The target is a Sigma-70 family RNA polymerase sigma factor from Microbacteriaceae, possibly a single domain of it.

Target sequence: MTAAGGTNEYELWAWAVEGDAGAFGEIFDLHRDRVFGHALRALASRHDAEDVTAIAFLELWRHRRRVRVVNGSIVGWLLVTTNNVCRNQARSARRYRLALAKLSPDPSHPDPADDAGVGIDRARRAPGVRAVFAQLSARDQDILTLCVLEELTTAEAALALRIPIGTVKSRLYRAKSRMAELLLTAAPEAREGWSL

Starting minibinder: MDKESEALNRFFVLLFMVKDDKRGGNADYQIMLDIAKDFRAYLNGESPLSKEELIEKIRKAKNSLKGSEEEKRVVEELIEVIK

Backbone model:
């Protein structure tokens, strides 16, 4: 899916890499909702998804010189990073909260009311694909995110992941097969939305 | 993402960028850090300031920023979510 508007994200990203705060702010604006939605689907917790979104963009900033624009956007890298942050949720959230605590003279306790089981309840009500996706290896999650959800070609995914295209092709084949197998047994109705 | 969460995330991401990159100088980092402290004290009910006094204090701090217009924009967005 291409970004709306006339801005060439390659040019915008080049400015952001050099530390232009306005350009990085525009990158945040372009992708924050997609990062948030991806995290929310993975975690089913609004509060956790908000933290993951901030963490993903901080990781983007820290690693900016190594992030490539692929298919006109850096969003693929952001979504793979979002997967990683979600998989390491407790450790990532602790690091983020510790960094926030250094900004306050008084300890700021997270608001526990936002943790009330709304997110958990939604996960239980839309279980199949999310639960199956969560069972996949990190490699399978990332390759499906890039090639199926973001519809990158295998060549584009190879560039984004910095791995050989043959490795992408074999991982994609295995990941699709594994996902289909799991959906057949765990969530047959959800399989209709998942195409091999 | 709601507007409050969006504004907070953008503010903290930028604050950490200013800390790491030092463009805009250490003075801008300290100004933004003080805004963060005032904002948190207000949210926790620990500030002696009224809402209007807090907004005025944050606006004055915003006008002292010398780094980038993005710093000012992000602070203004933060003000809007507490109005």
């Amino acid at each position: 899916m291409t970004a709306a508007g006339g801005t060439n994200e390659y040019e915008l990203w080049a400015w952001a890499v050099e530390g232009d705060a306005g350009a990085f702010g525009e990158i945040f604006d372009l992708h924050r909702d997609r990062v948030f939605g991806h995290a929310l689907r993975a975690l089913a917790s609004r509060h956790d998804a908000e933290d993951v979104t901030a963490i993903a963009f901080l990781e983007l900033w820290r690693h900016r010189r190594r992030v490539r624009v692929v298919n006109g956007s850096i969003v693929g890298w952001l979504l793979v990073t979002t997967n990683n942050v979600c998989r390491n949720q407790a450790r990532s959230a602790r690091r983020y909260r510790l960094a926030l605590a250094k900004l306050s003279p008084d300890p700021s306790h997270p608001d526990p009311a936002d943790d009330a089981g709304v997110g958990i309840d939604r996960a239980r009500r839309a279980p199949g694909v999310r639960a199956v996706f969560a069972q996949l290896s990190a490699r399978d999650q990332d390759i499906l995110t890039l090639c199926v959800l973001e519809e990158l070609t295998t060549a584009e995914a190879a560039l984004a992941l910095r791995i050989p295209i043959g490795t992408v092709k074999s991982r994609l084949y295995r990941a699709k097969s594994r996902m289909a197998e799991l959906l057949l047994t765990a969530a047959p109705e959800a399989r209709e939305g998942w195409s091999l | 993402m709601d507007k409050e969460s969006e504004a907070l995330n953008r503010f903290f991401v930028l604050l950490f960028m200013v800390k790491d990159d030092k463009r805009g100088g250490n003075a801008d980092y300290q100004i933004m850090l003080d805004i963060a402290k005032d904002f948190r004290a207000y949210l926790n009910g620990e500030s002696p300031l009224s809402k209007e006094e807090l907004i005025e204090k944050i606006r004055k701090a915003k006008n002292s920023l010398k780094g980038s217009e993005e710093e000012k924009r992000v602070v203004e967005e933060l003000i809007e979510v507490i109005k």

All structures were computed rather than measured, so every effect on binding is a prediction.

R10A in the binder was predicted to weaken binding greatly. Arg10, on the binder's first helix, had rested against target Phe28 and formed a salt bridge with target Asp29, despite the nearby positive charge of target Arg32. The variant could not be placed reliably, perhaps because alanine offers neither the reach nor the charge. The starting sequence remained the working design.

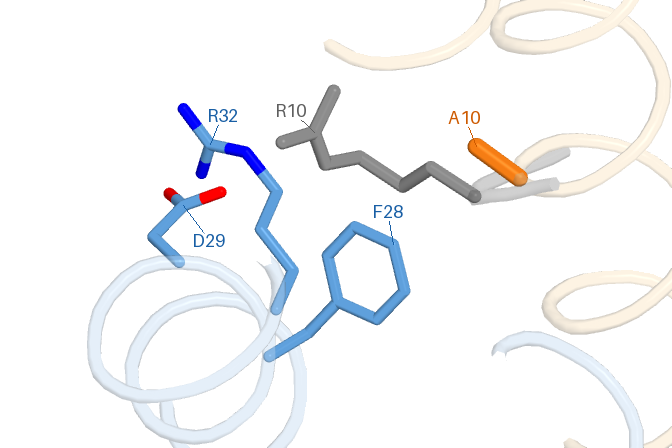
R10A laid onto the earlier pose, with the old side chain gray, the new one orange, and target Phe28, Asp29 and Arg32 blue. Throughout, dashed lines are the polar contacts of just the one model drawn; the text counts only contacts that most of the models share.

Modelling of E6Y against the target placed it above the working design. Binder Glu6, also on the first helix, had paired with target Arg32 but sat close to the similarly negative Asp29. Tyrosine gave up the salt bridge, lay against target Phe28 and Arg32, and hydrogen-bonded to Asp29. The like-charge approach of binder Arg10 to Arg32 also disappeared. A neutral ring with a polar tip probably suited this patch of mixed charges, and the swap was kept.

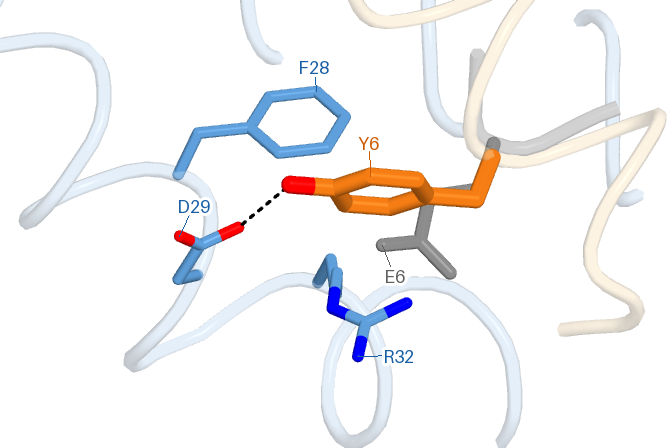
E6Y beside target Phe28, Asp29 and Arg32.

Predicted binding, given V13S/L33R/S68Q, dropped sharply. Binder Val13 had contacted target Phe24 and Leu58, binder Leu33 on the second helix had met target Leu103, and the binder's loop residue Ser68 had grazed target Ala21. No dependable pose emerged. Making two hydrophobic contacts polar was a plausible cause, though no single swap could be blamed.

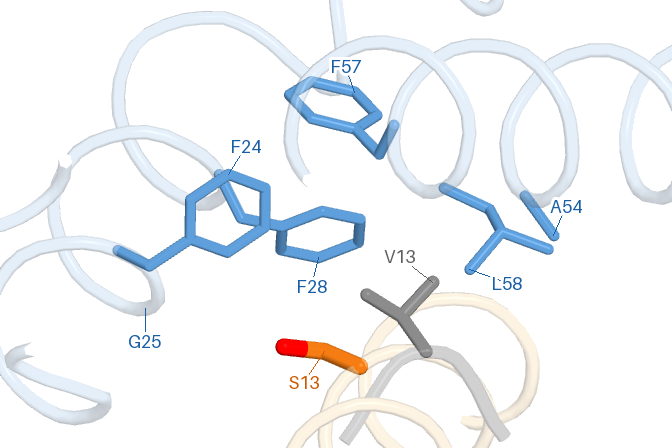
V13S among target Phe24, Phe28, Phe57 and Leu58.

With L14Y introduced, the computed affinity fell steeply. Binder Leu14 had only brushed target Ala21, and the variant had no trustworthy pose, so the contacts did not explain the loss.

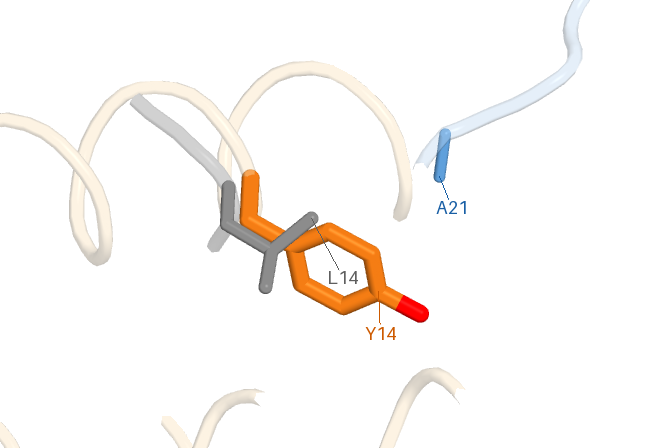
L14Y next to target Ala21.

Carrying M1L/R10S/L14I, the binder was expected to bind more weakly than the working design. Leucine at the binder's first position kept methionine's contact with target Phe36 but lost the one with Glu50, along with a backbone hydrogen bond to target Asp33. Binder Ser10 still touched target Phe28, but the Gly25 contact and Asp29 salt bridge were gone. Binder Ile14 stayed marginal, and binder Val13 came away from target Leu58. Any of these losses could have contributed.

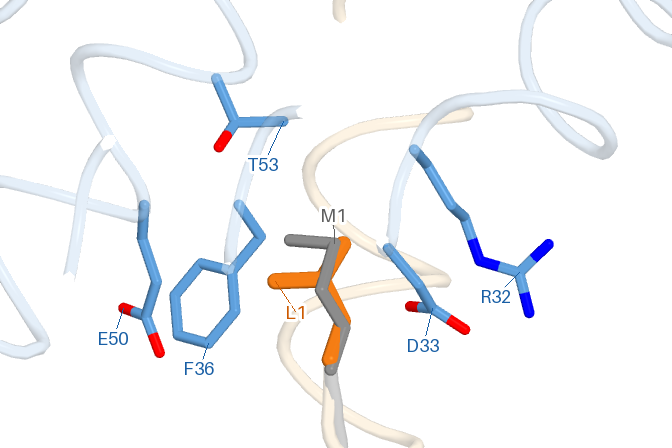
M1L near target Asp33, Phe36, Glu50 and Thr53.

R10F/R40Q/E46Y in the binder severely weakened modelled binding, leaving no reliable pose. Binder Arg40, on the second helix, had hydrogen-bonded to the backbone of target Leu100, while the binder's loop residue Glu46 had sat near another negative charge, target Asp106. Phenylalanine could not reproduce the salt bridge from binder Arg10 to target Asp29, but the three effects could not be separated.

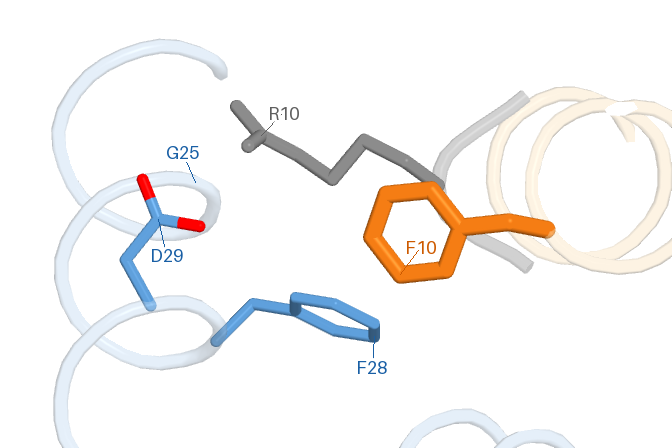
R10F laid onto the earlier pose, with target Gly25, Phe28 and Asp29.

The prediction for N9Q placed it below the working design. Asn9, on the binder's first helix, had fitted against target Phe28 and Ala54 and hydrogen-bonded to the backbone of target Glu50. Glutamine kept Phe28 and that bond, and added a bond to target Arg32. However, it lost Ala54, and binder Val13 lost target Leu58. The extra hydrogen bond apparently did not repay the looser fit.

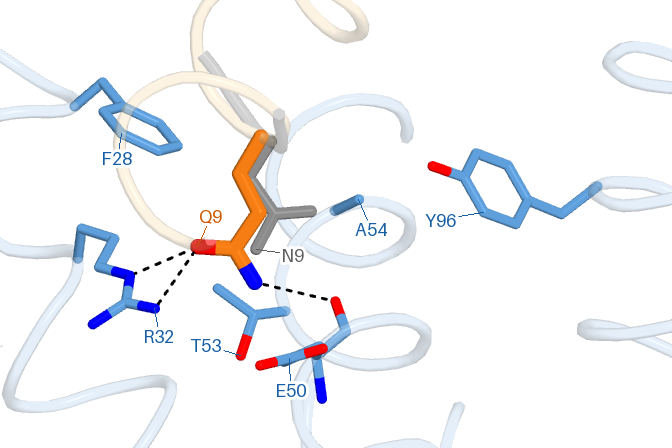
N9Q among target Phe28, Arg32, Glu50 and Ala54.

Computed binding, given E70A, dropped. Glu70, on the binder's fourth helix, had lain against target Ala21 and Gly22, whereas alanine scarcely reached Ala21. Contacts shifted elsewhere in both directions: binder Val13 gained target Phe57, for example, while binder Leu15 lost target Leu103. The longer side chain may have helped seat this edge of the interface.

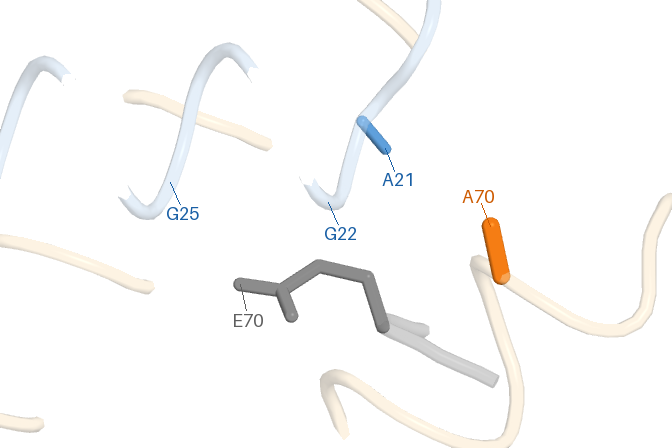
E70A beside target Ala21, Gly22 and Gly25.

With R10I introduced, the predicted affinity fell a long way, and the binder's placement became uncertain. Binder Arg10 had covered target Gly25 and Phe28 while reaching Asp29. Branched hydrophobic bulk seemed a poor substitute for a long, flexible chain ending in a positive charge.

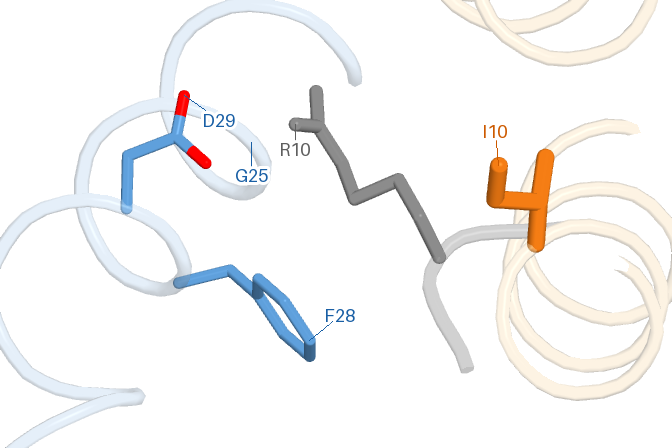
R10I laid onto the earlier pose, with target Gly25, Phe28 and Asp29.

Carrying N9M, the binder was predicted to be far weaker than the working design. No convincing pose was found, but methionine's side chain cannot donate the hydrogen bond that binder Asn9 had made to the backbone of target Glu50. Together with N9Q, this suggested a site suited to a short, polar residue.

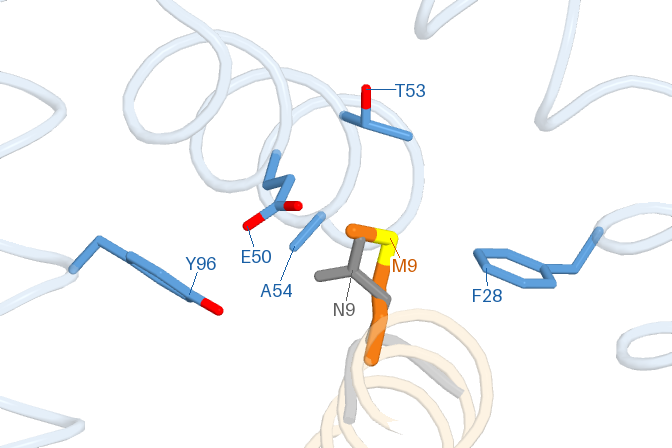
N9M among target Phe28, Glu50 and Ala54.

V13L in the binder strengthened predicted binding. Valine, on the first helix, had reached target Phe24 and Leu58; leucine kept both and added Phe28 and Phe57. Binder Phe16 also gained target Leu103, although binder Asn9 lost its bond to the target backbone. One more carbon probably filled this aromatic hollow better, and V13L joined E6Y in the working design.

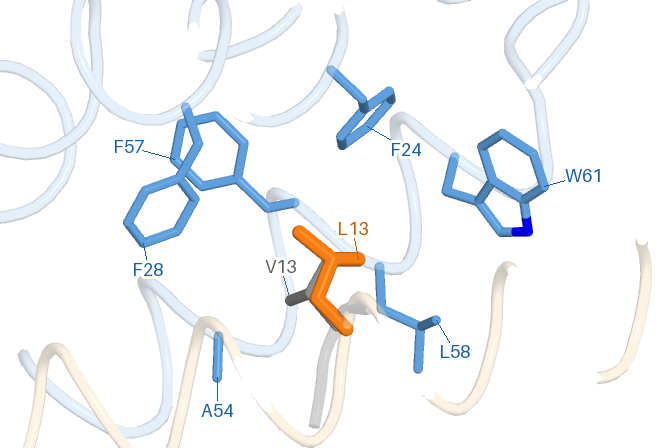
V13L among target Phe24, Phe28, Phe57 and Leu58.

Modelling of S5E placed it far below the working design, with no dependable pose. Ser5, early in the binder's first helix, had sat against target Glu50 and hydrogen-bonded to it. Glutamate would put a larger, negative group beside that carboxylate, so repulsion and crowding were likely causes.

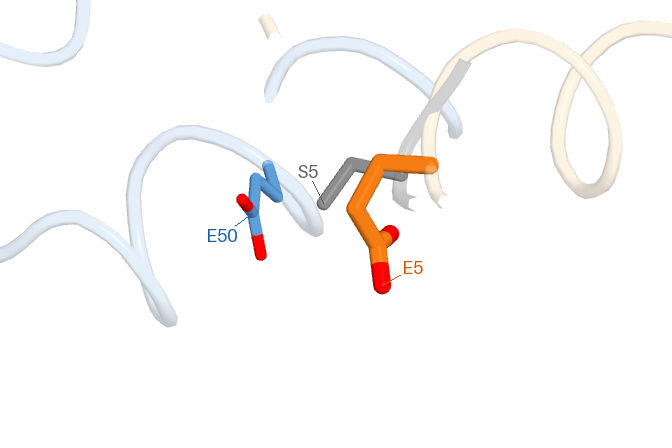
S5E next to target Glu50.

Expected binding, given R10L, dropped heavily, and the variant could not be placed with confidence. In this working design, binder Arg10 touched only target Phe28, so a broken salt bridge could not account for the result. Arginine's length or overall charge may have mattered even without that close pairing.

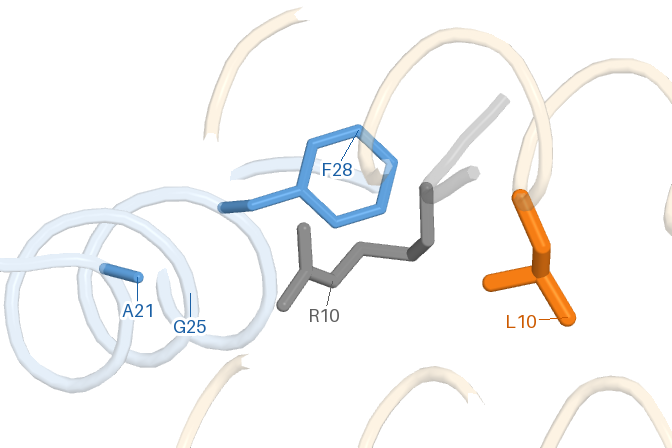
R10L laid onto the earlier pose, with target Ala21, Gly25 and Phe28.

With K19L introduced, the modelled affinity fell sharply. At this position late in the binder's first helix, lysine and leucine both only skimmed target Leu103. Neighbouring binder Asp20 lost its contact with target Trp61, but that hardly explained so large a drop.

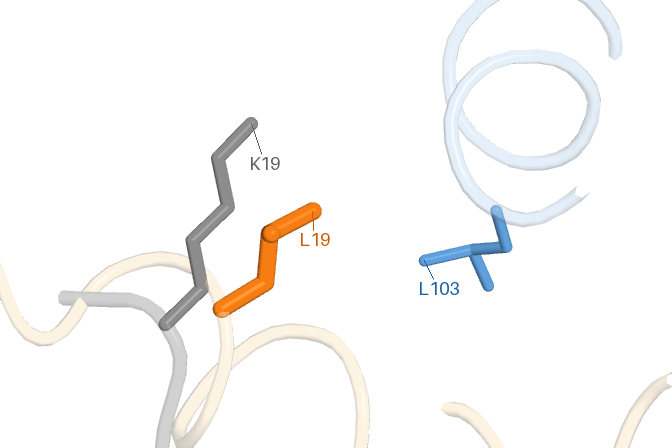
K19L next to target Leu103.

Carrying D2R/L14Y/R40K, the binder was expected to bind more strongly than the working design, and all three swaps were kept. Replacing the binder's loop residue Asp2 removed a negative charge near target Glu50, though arginine made little contact there. Binder Tyr14 settled against target Ala21, while binder Lys40 gave up the hydrogen bond that arginine had by then made to target Ser104. Binder Arg10 regained its salt bridge with target Asp29 and its contact with Gly25, also bonding to that glycine's backbone. No swap could be credited individually. L14Y alone had fared very badly in an earlier working design, so its effect apparently depended on the surrounding sequence.

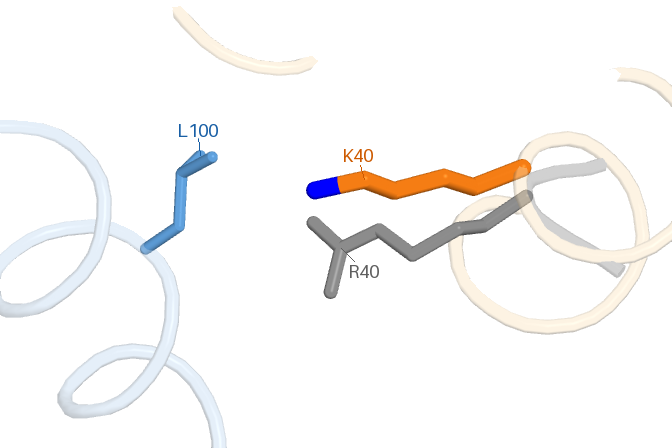
R40K near target Leu100, with the old binder laid onto the new pose.

That variant was the best overall, combining D2R/E6Y/V13L/L14Y/R40K. It ranked far above the start in predicted binding, with a confidently modelled interface.

Final sequence: MRKESYALNRFFLYLFMVKDDKRGGNADYQIMLDIAKDFKAYLNGESPLSKEELIEKIRKAKNSLKGSEEEKRVVEELIEVIK

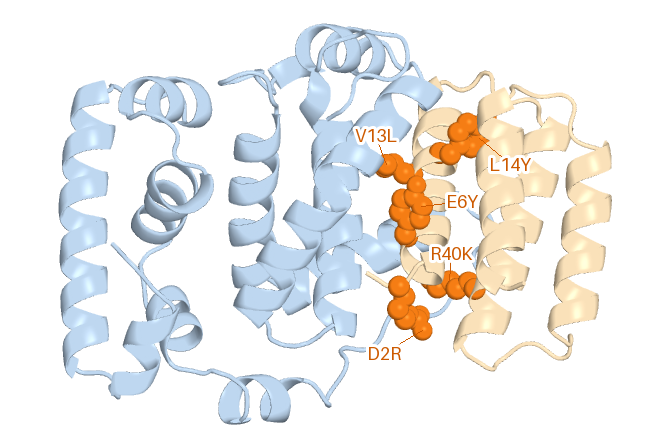
The whole final complex, with the target pale blue, the binder pale orange and side chains that differ from the start as orange spheres.

Against this target, the predictions favored a binder whose first helix carried most of the interface. At its hydrophobic centre, leucine suited position 13 better than valine, meeting target Phe24, Phe28, Phe57 and Leu58. Binder Phe12, Leu15, Phe16 and Leu33 gathered around target Leu103, and binder Met17 reached target Phe24 and Trp61, although none of these was varied alone.

Around that centre, the favored binder residues were a small hydrogen-bonding serine at 5 facing target Glu50, tyrosine at 6 against target Phe28 and Arg32, compact asparagine at 9, and arginine at 10 near target Asp29. Binder Lys19 and Glu70 were best retained. The predictions argued against placing acidic side chains beside target Asp29 or Glu50, lengthening binder residue 9, or trading binder Arg10 for a small or hydrophobic residue.